# Mutating a nanobody against a CENP-V/GFA domain-containing protein

The target is a bacterial CENP-V/GFA domain-containing protein: MAYSIQCQCGRVQGRVNHPKNINRVTCYCRDCQAFANFLGRSAEILDPQGGTEIVQMLPKHISFDQGAEYLACMRLTESGLLRWYTTCCNTPIGNTLPSHKMSFVGVVHNCLESSDITLDELCTSESAHVNTAGAKGDPKPKPAGQVKAIIRNLLMILKARIDGSYQQTPFFEVGSGLPITTPKILSSQEYEELMNTV

The starting binder is this nanobody, numbered sequentially along its chain: QLQLVETGGGLVKPGGSLRLSCVVSGFDISKRYLAWVRQAPGKELEWVSSINAKNGSPQYEDSVKGRFTISTDNAKNTLYLQMSSLKPEDTAVYYCARIGTTESPSYYWGQGTQVTVSS

All structures and outcomes here come from computed predictions, not from measurements.

## Y107F

Does Y107F do anything to predicted binding? Yes, it weakens it greatly relative to the starting design, which remains the reference. In the binder's CDR3 loop, Tyr107 rests against target Leu97, Asn153, Leu154 and Ile157. Phenylalanine, lacking the hydroxyl, keeps only Leu154 and Ile157. Neighboring binder residues also change partners, suggesting that the loop shifts.

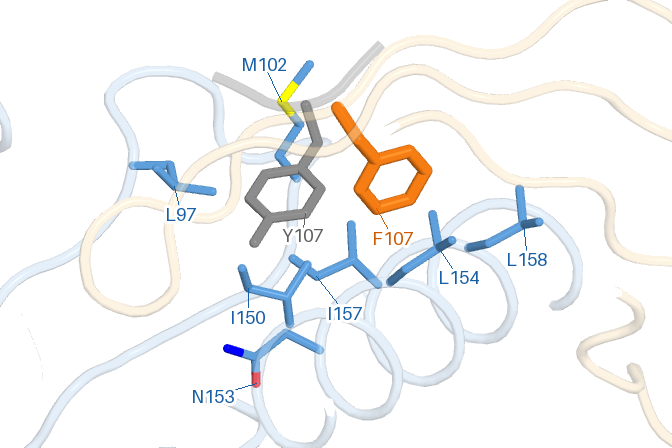
Y107F is shown with the old side chain in gray, the new one in orange and target residues, including Leu97, Asn153 and Leu154, in blue. Throughout, dashed lines are the polar contacts of just the one model drawn; only those that persist from model to model count as bonds in the text.

## P105E and S106H

True or false: P105E with S106H strengthens predicted binding. False; it gets much weaker. Binder Pro105 lies against target Leu81, whereas glutamate only grazes Leu97. Binder His106 trades serine's contact with target Met102 for Leu97, Pro98 and a hydrogen bond to the Ser79 backbone. A charge beside leucine may be costly, but this mutant cannot separate the two mutations.

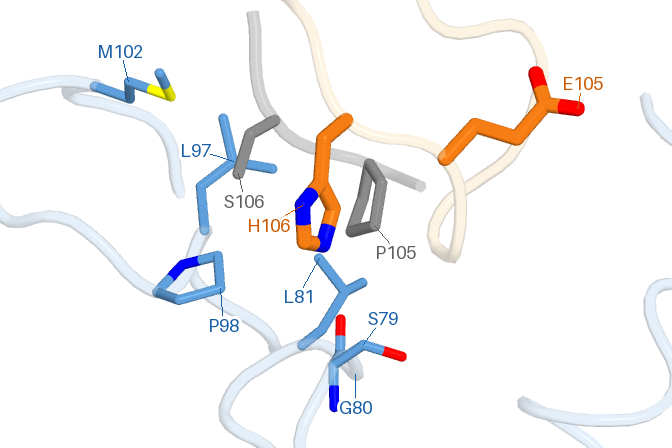
P105E and S106H appear with target Ser79, Leu81, Leu97 and Met102.

## Y107Q

If I order the Y107Q mutant, should I expect better or worse binding than the reference? Worse; predicted binding drops. Of the tyrosine's target partners, glutamine retains only Leu154. Binder Thr102 and Pro105 gain contacts with target Val130 and Leu97, respectively, but these apparently do not compensate.

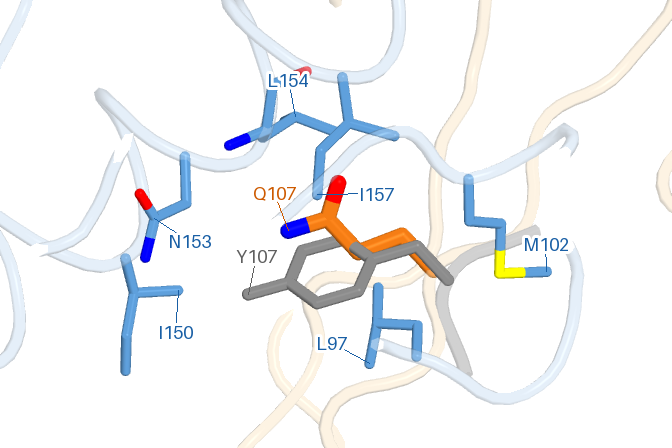
Y107Q appears with target Leu97, Asn153, Leu154 and Ile157.

## I99V and Y107S

Is predicted binding increased, decreased or unchanged by I99V with Y107S? Increased, and this mutant becomes the reference. Binder Val99 keeps isoleucine's contacts with target Ile150 and Leu154, while Ser107 only brushes the target. Binder Pro105 moves from target Leu81 to Leu97 and Phe104, and binder Thr102 gains target Val130. The smaller side chains may let CDR3 settle differently, though neither mutation can be credited alone.

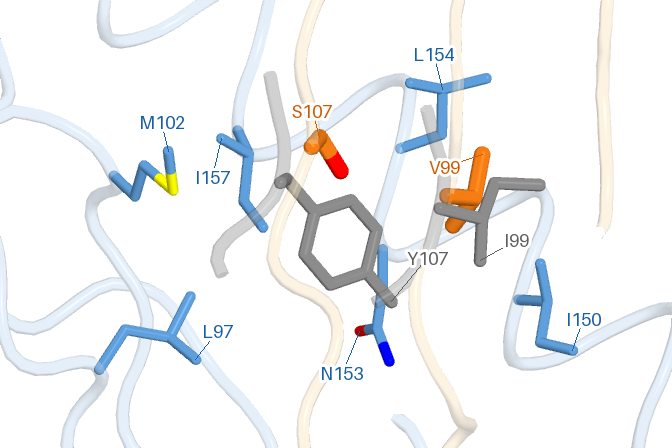
I99V and Y107S appear with target Ile150, Leu154 and Ile157.

## S107E

Which is predicted to bind more tightly, the S107E mutant or the new reference? The reference, by far. Binder Ser107 sits lightly beside target Met102, Leu154 and Ile157, while glutamate presses against Leu154. That closer contact probably cannot repay the cost of drawing a charged group out of water.

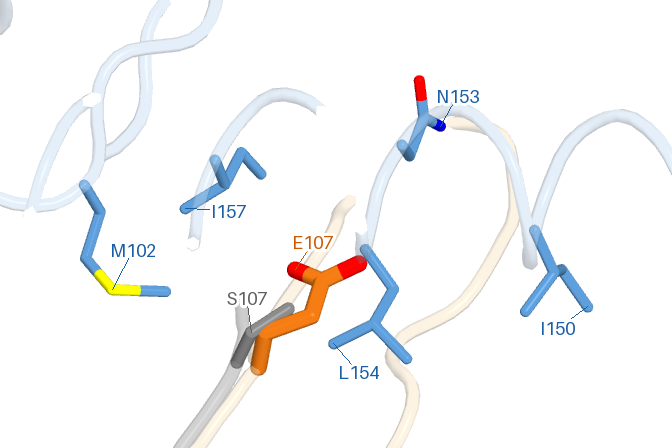
S107E appears with target Met102, Leu154 and Ile157.

## G100Y

Is it correct that G100Y outperforms the reference in predicted binding? No, it falls far short. Binder Gly100 just reaches target Ile150, and the tyrosine mutant cannot be placed reliably on the target. The loop may need glycine's small size or backbone freedom here.

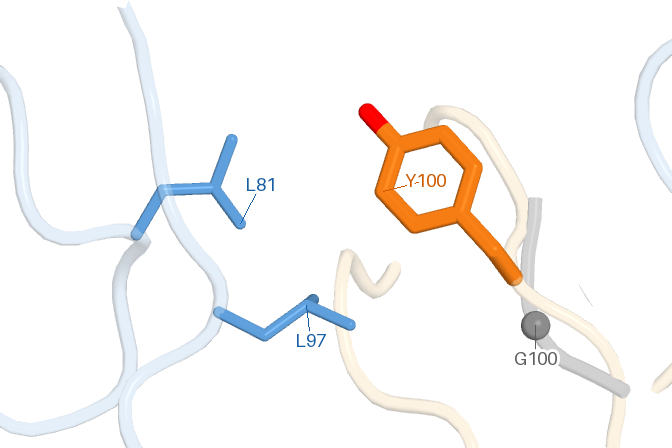
G100Y appears with target Leu81 and Leu97.

## T102R

Does T102R affect modelled binding at all? Yes, it weakens it sharply. Binder Thr102 nestles against target Val25 and Val130, and its backbone hydrogen-bonds to target Gln56. The mutant has no trustworthy bound structure, so a poor fit for long, charged arginine among these valines is only an inference.

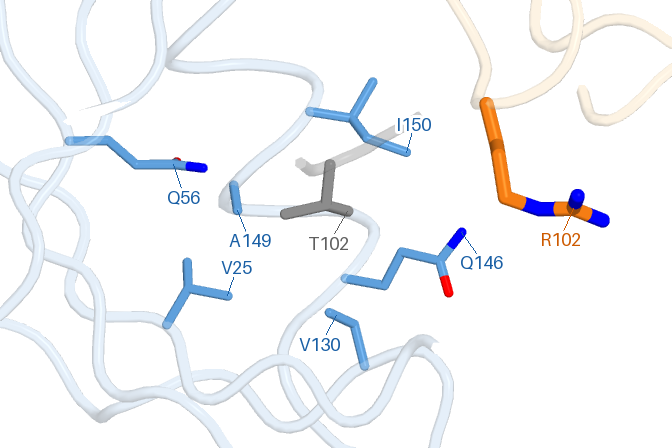
T102R is laid onto the reference's pose beside target Val25, Gln56 and Val130.

## S106F

True or false: S106F strengthens predicted binding. False; it becomes far weaker. Binder Ser106 skims target Leu97 and Met102, while phenylalanine lies against Leu81, Leu97 and Pro98. A salt bridge from binder Glu44 to target Lys159 disappears, but the new hydrophobic packing looks favorable, and the contacts do not readily explain so large a drop.

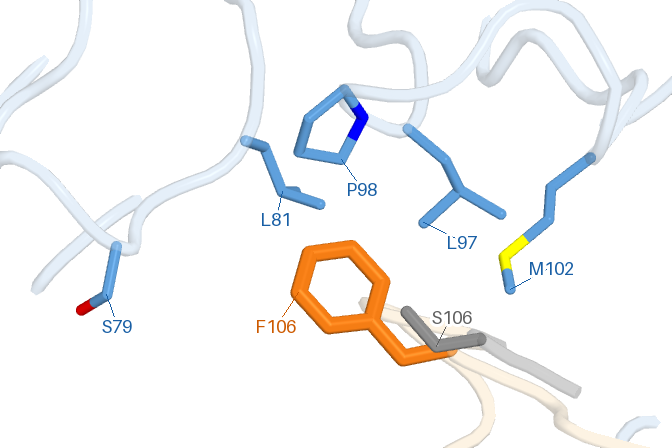
S106F appears with target Leu81, Leu97 and Pro98.

## E103Y and P105E

I'm considering ordering E103Y with P105E: is it expected to bind better or worse than the reference? Much worse. Binder Glu103 touches target Cys27 and hydrogen-bonds to Asn131, while binder Pro105 meets target Leu97, Phe104, Asn153 and Ile157. With both replaced, the binder's placement is uncertain, and either mutation could be responsible.

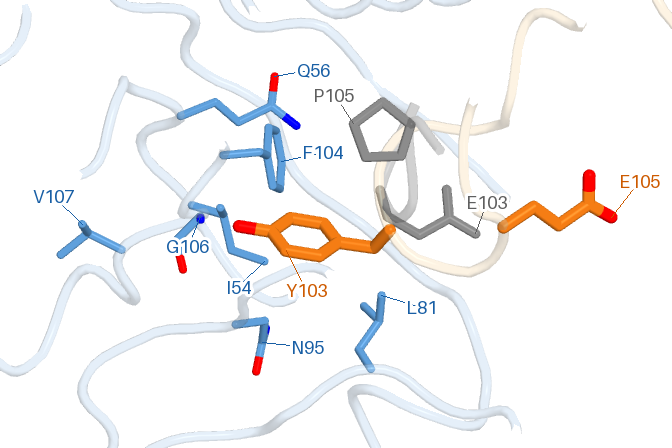
E103Y and P105E appear with target Ile54, Gln56, Leu81 and Phe104.

## P105E

Does P105E alone leave predicted binding increased, decreased or unchanged? Greatly decreased, with no dependable bound arrangement. The mutation is therefore harmful even without E103Y. Proline restrains the backbone and offers a nonpolar ring to target Leu97, Phe104 and Ile157, and flexible, charged glutamate probably fills neither role.

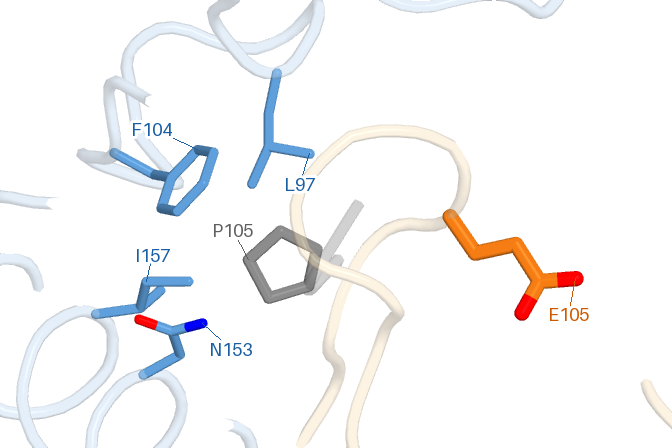
P105E is laid onto the reference's pose beside target Leu97, Phe104, Asn153 and Ile157.

## V99L

Between the V99L mutant and the reference, which has the tighter predicted binding? Neither; they look equivalent, so the binder keeps Val99. Both side chains contact target Ile150 and Leu154, suggesting some latitude in aliphatic shape. The salt bridge from binder Glu44 to target Lys159 is lost here too, so it seems dispensable.

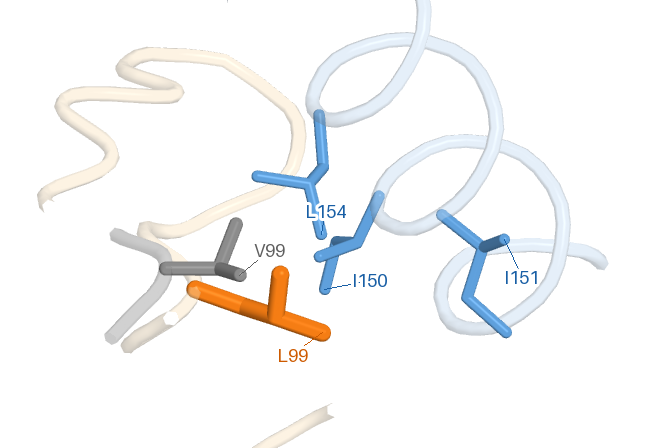
V99L appears with target Ile150, Ile151 and Leu154.

## A97E

Is it fair to say that A97E beats the reference in predicted binding? No, it does far worse. Binder Ala97 sets its methyl group against target Leu154, while the glutamate mutant finds no convincing position. This hydrophobic spot likely has little room for a longer side chain and no partner for its charge.

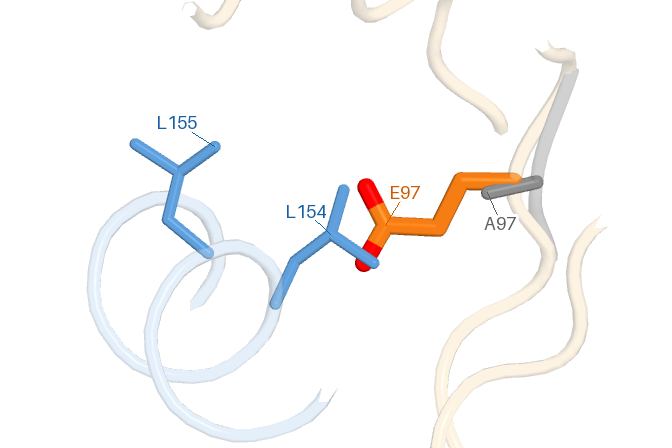
A97E is laid onto the reference's pose beside target Leu154 and Leu155.

## V99E and S106W

Do V99E and S106W together do anything to computed binding? Yes, they weaken it severely, and the mutant's contacts cannot be assigned reliably. Glutamate replaces the binder valine facing target Ile150 and Leu154, while tryptophan replaces a serine lightly touching target Leu97 and Met102. Misplaced charge, excess bulk or both could be at fault.

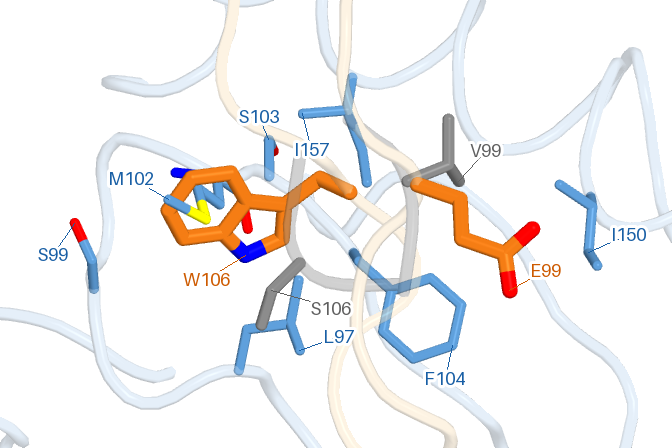
V99E and S106W are laid onto the reference's pose beside target Leu97, Met102, Phe104 and Ile150.

## Y33R

True or false: Y33R strengthens predicted binding. True, and this mutant becomes the reference, retaining I99V and Y107S. In the binder's CDR1, Tyr33 contacts target Ile150, whereas arginine contacts Val147, about a helical turn away. Its aliphatic stem may lie on the valine with the charged tip in water. No new salt bridge appears, and the contacts only partly explain the gain.

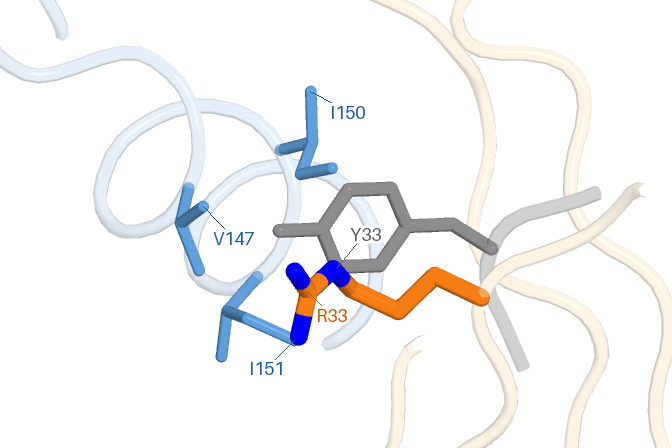
Y33R appears with target Val147, Ile150 and Ile151.

## G100N

Before I order G100N, is it predicted to bind better or worse than the new reference? Far worse. Like glycine, asparagine hardly reaches target Ile150, but contacts elsewhere change. Binder Arg33 loses target Val147, and binder Thr102 exchanges its hydrogen bond to target Asn131 for others to Gln56 and Gln146. Replacing glycine may therefore reshape the loop.

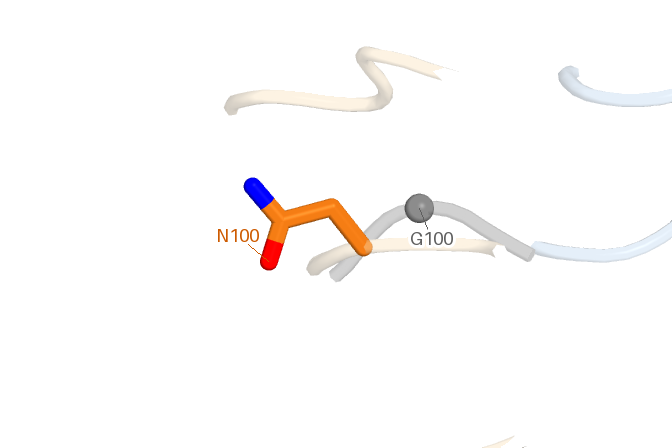
G100N appears with no target residue close enough to be drawn.

## T102S and S107L

Is the predicted effect of T102S with S107L an increase in binding, a decrease or no change? A large decrease. Binder Thr102 touches target Val130 and Gln146 and hydrogen-bonds to Asn131; serine instead bonds through its backbone to target Gln56 and Asn153. Binder Leu107 leans on target Leu154, Ile157 and Leu158, while binder Arg33, Val37 and Leu45 lose contacts along that helix. The binder may be displaced, though neither mutation is isolated.

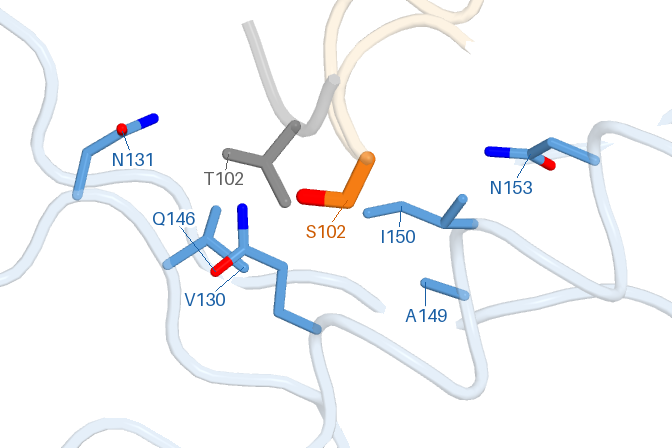
T102S appears with target Val130, Asn131, Gln146 and Asn153.

## P105A and Y108P

Which is expected to bind more tightly, the mutant with P105A and Y108P or the reference? The reference, by a wide margin. Its Pro105 meets target Leu97, Phe104 and Asn153, and its Tyr108 meets target Met102. The mutant's binding arrangement is unresolved. Removing one proline and adding another could both distort CDR3 and strip away packing surface.

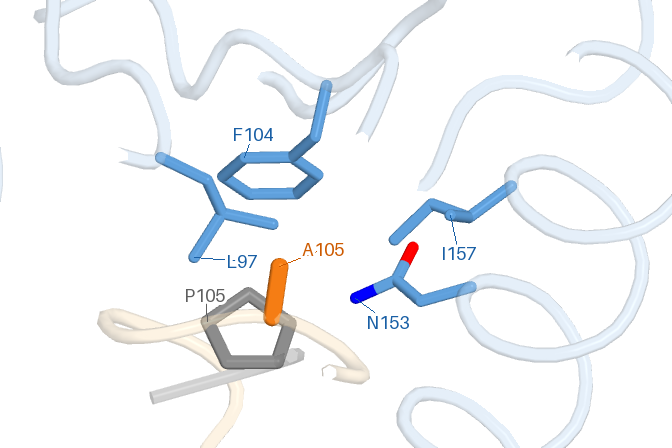
P105A appears with target Leu97, Phe104, Asn153 and Ile157.

## The resulting design

The best design carries Y33R, I99V and Y107S, has a confidently modelled interface and is predicted to bind better than the start: QLQLVETGGGLVKPGGSLRLSCVVSGFDISKRRLAWVRQAPGKELEWVSSINAKNGSPQYEDSVKGRFTISTDNAKNTLYLQMSSLKPEDTAVYYCARVGTTESPSSYWGQGTQVTVSS

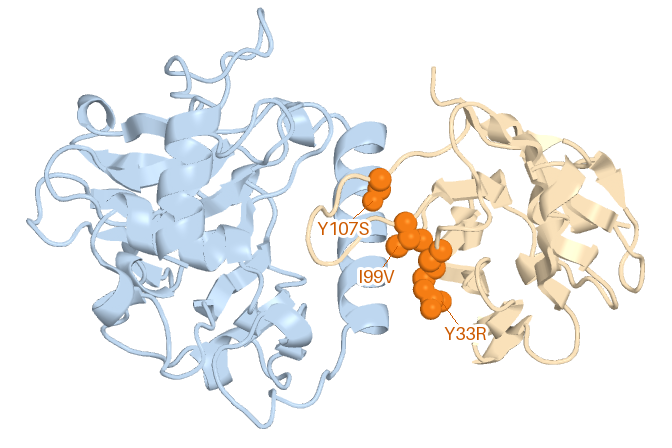
The whole complex shows the target in pale blue and the binder in pale orange, with the Y33R, I99V and Y107S side chains as orange spheres.

## What does this target want from a binder?

The predictions favor a largely nonpolar face against the target's helical stretch from Val147 to Ile162. Binder framework residues Val37, Leu45, Trp47, Tyr95 and Trp109 supply much of it, though none is mutated here. Beside them, the binder does best with small Ala97, aliphatic valine or leucine at 99, and Arg33 reaching target Val147.

In the binder's CDR3, they favor flexible Gly100, Thr102 against target Val130 and Asn131, and Pro105 against target Leu97 and Phe104. Small serines suit binder positions 106 and 107, although the gain with Ser107 comes only alongside Val99. Binder Glu103 and Tyr108 also touch the target, but neither is tested alone.

The predictions disfavor glutamate at binder positions 97, 105 and 107, and bulkier replacements at 100, 102 and 106. Extra contact at a single position is a poor guide, since preserving the fit of the whole loop appears to matter more.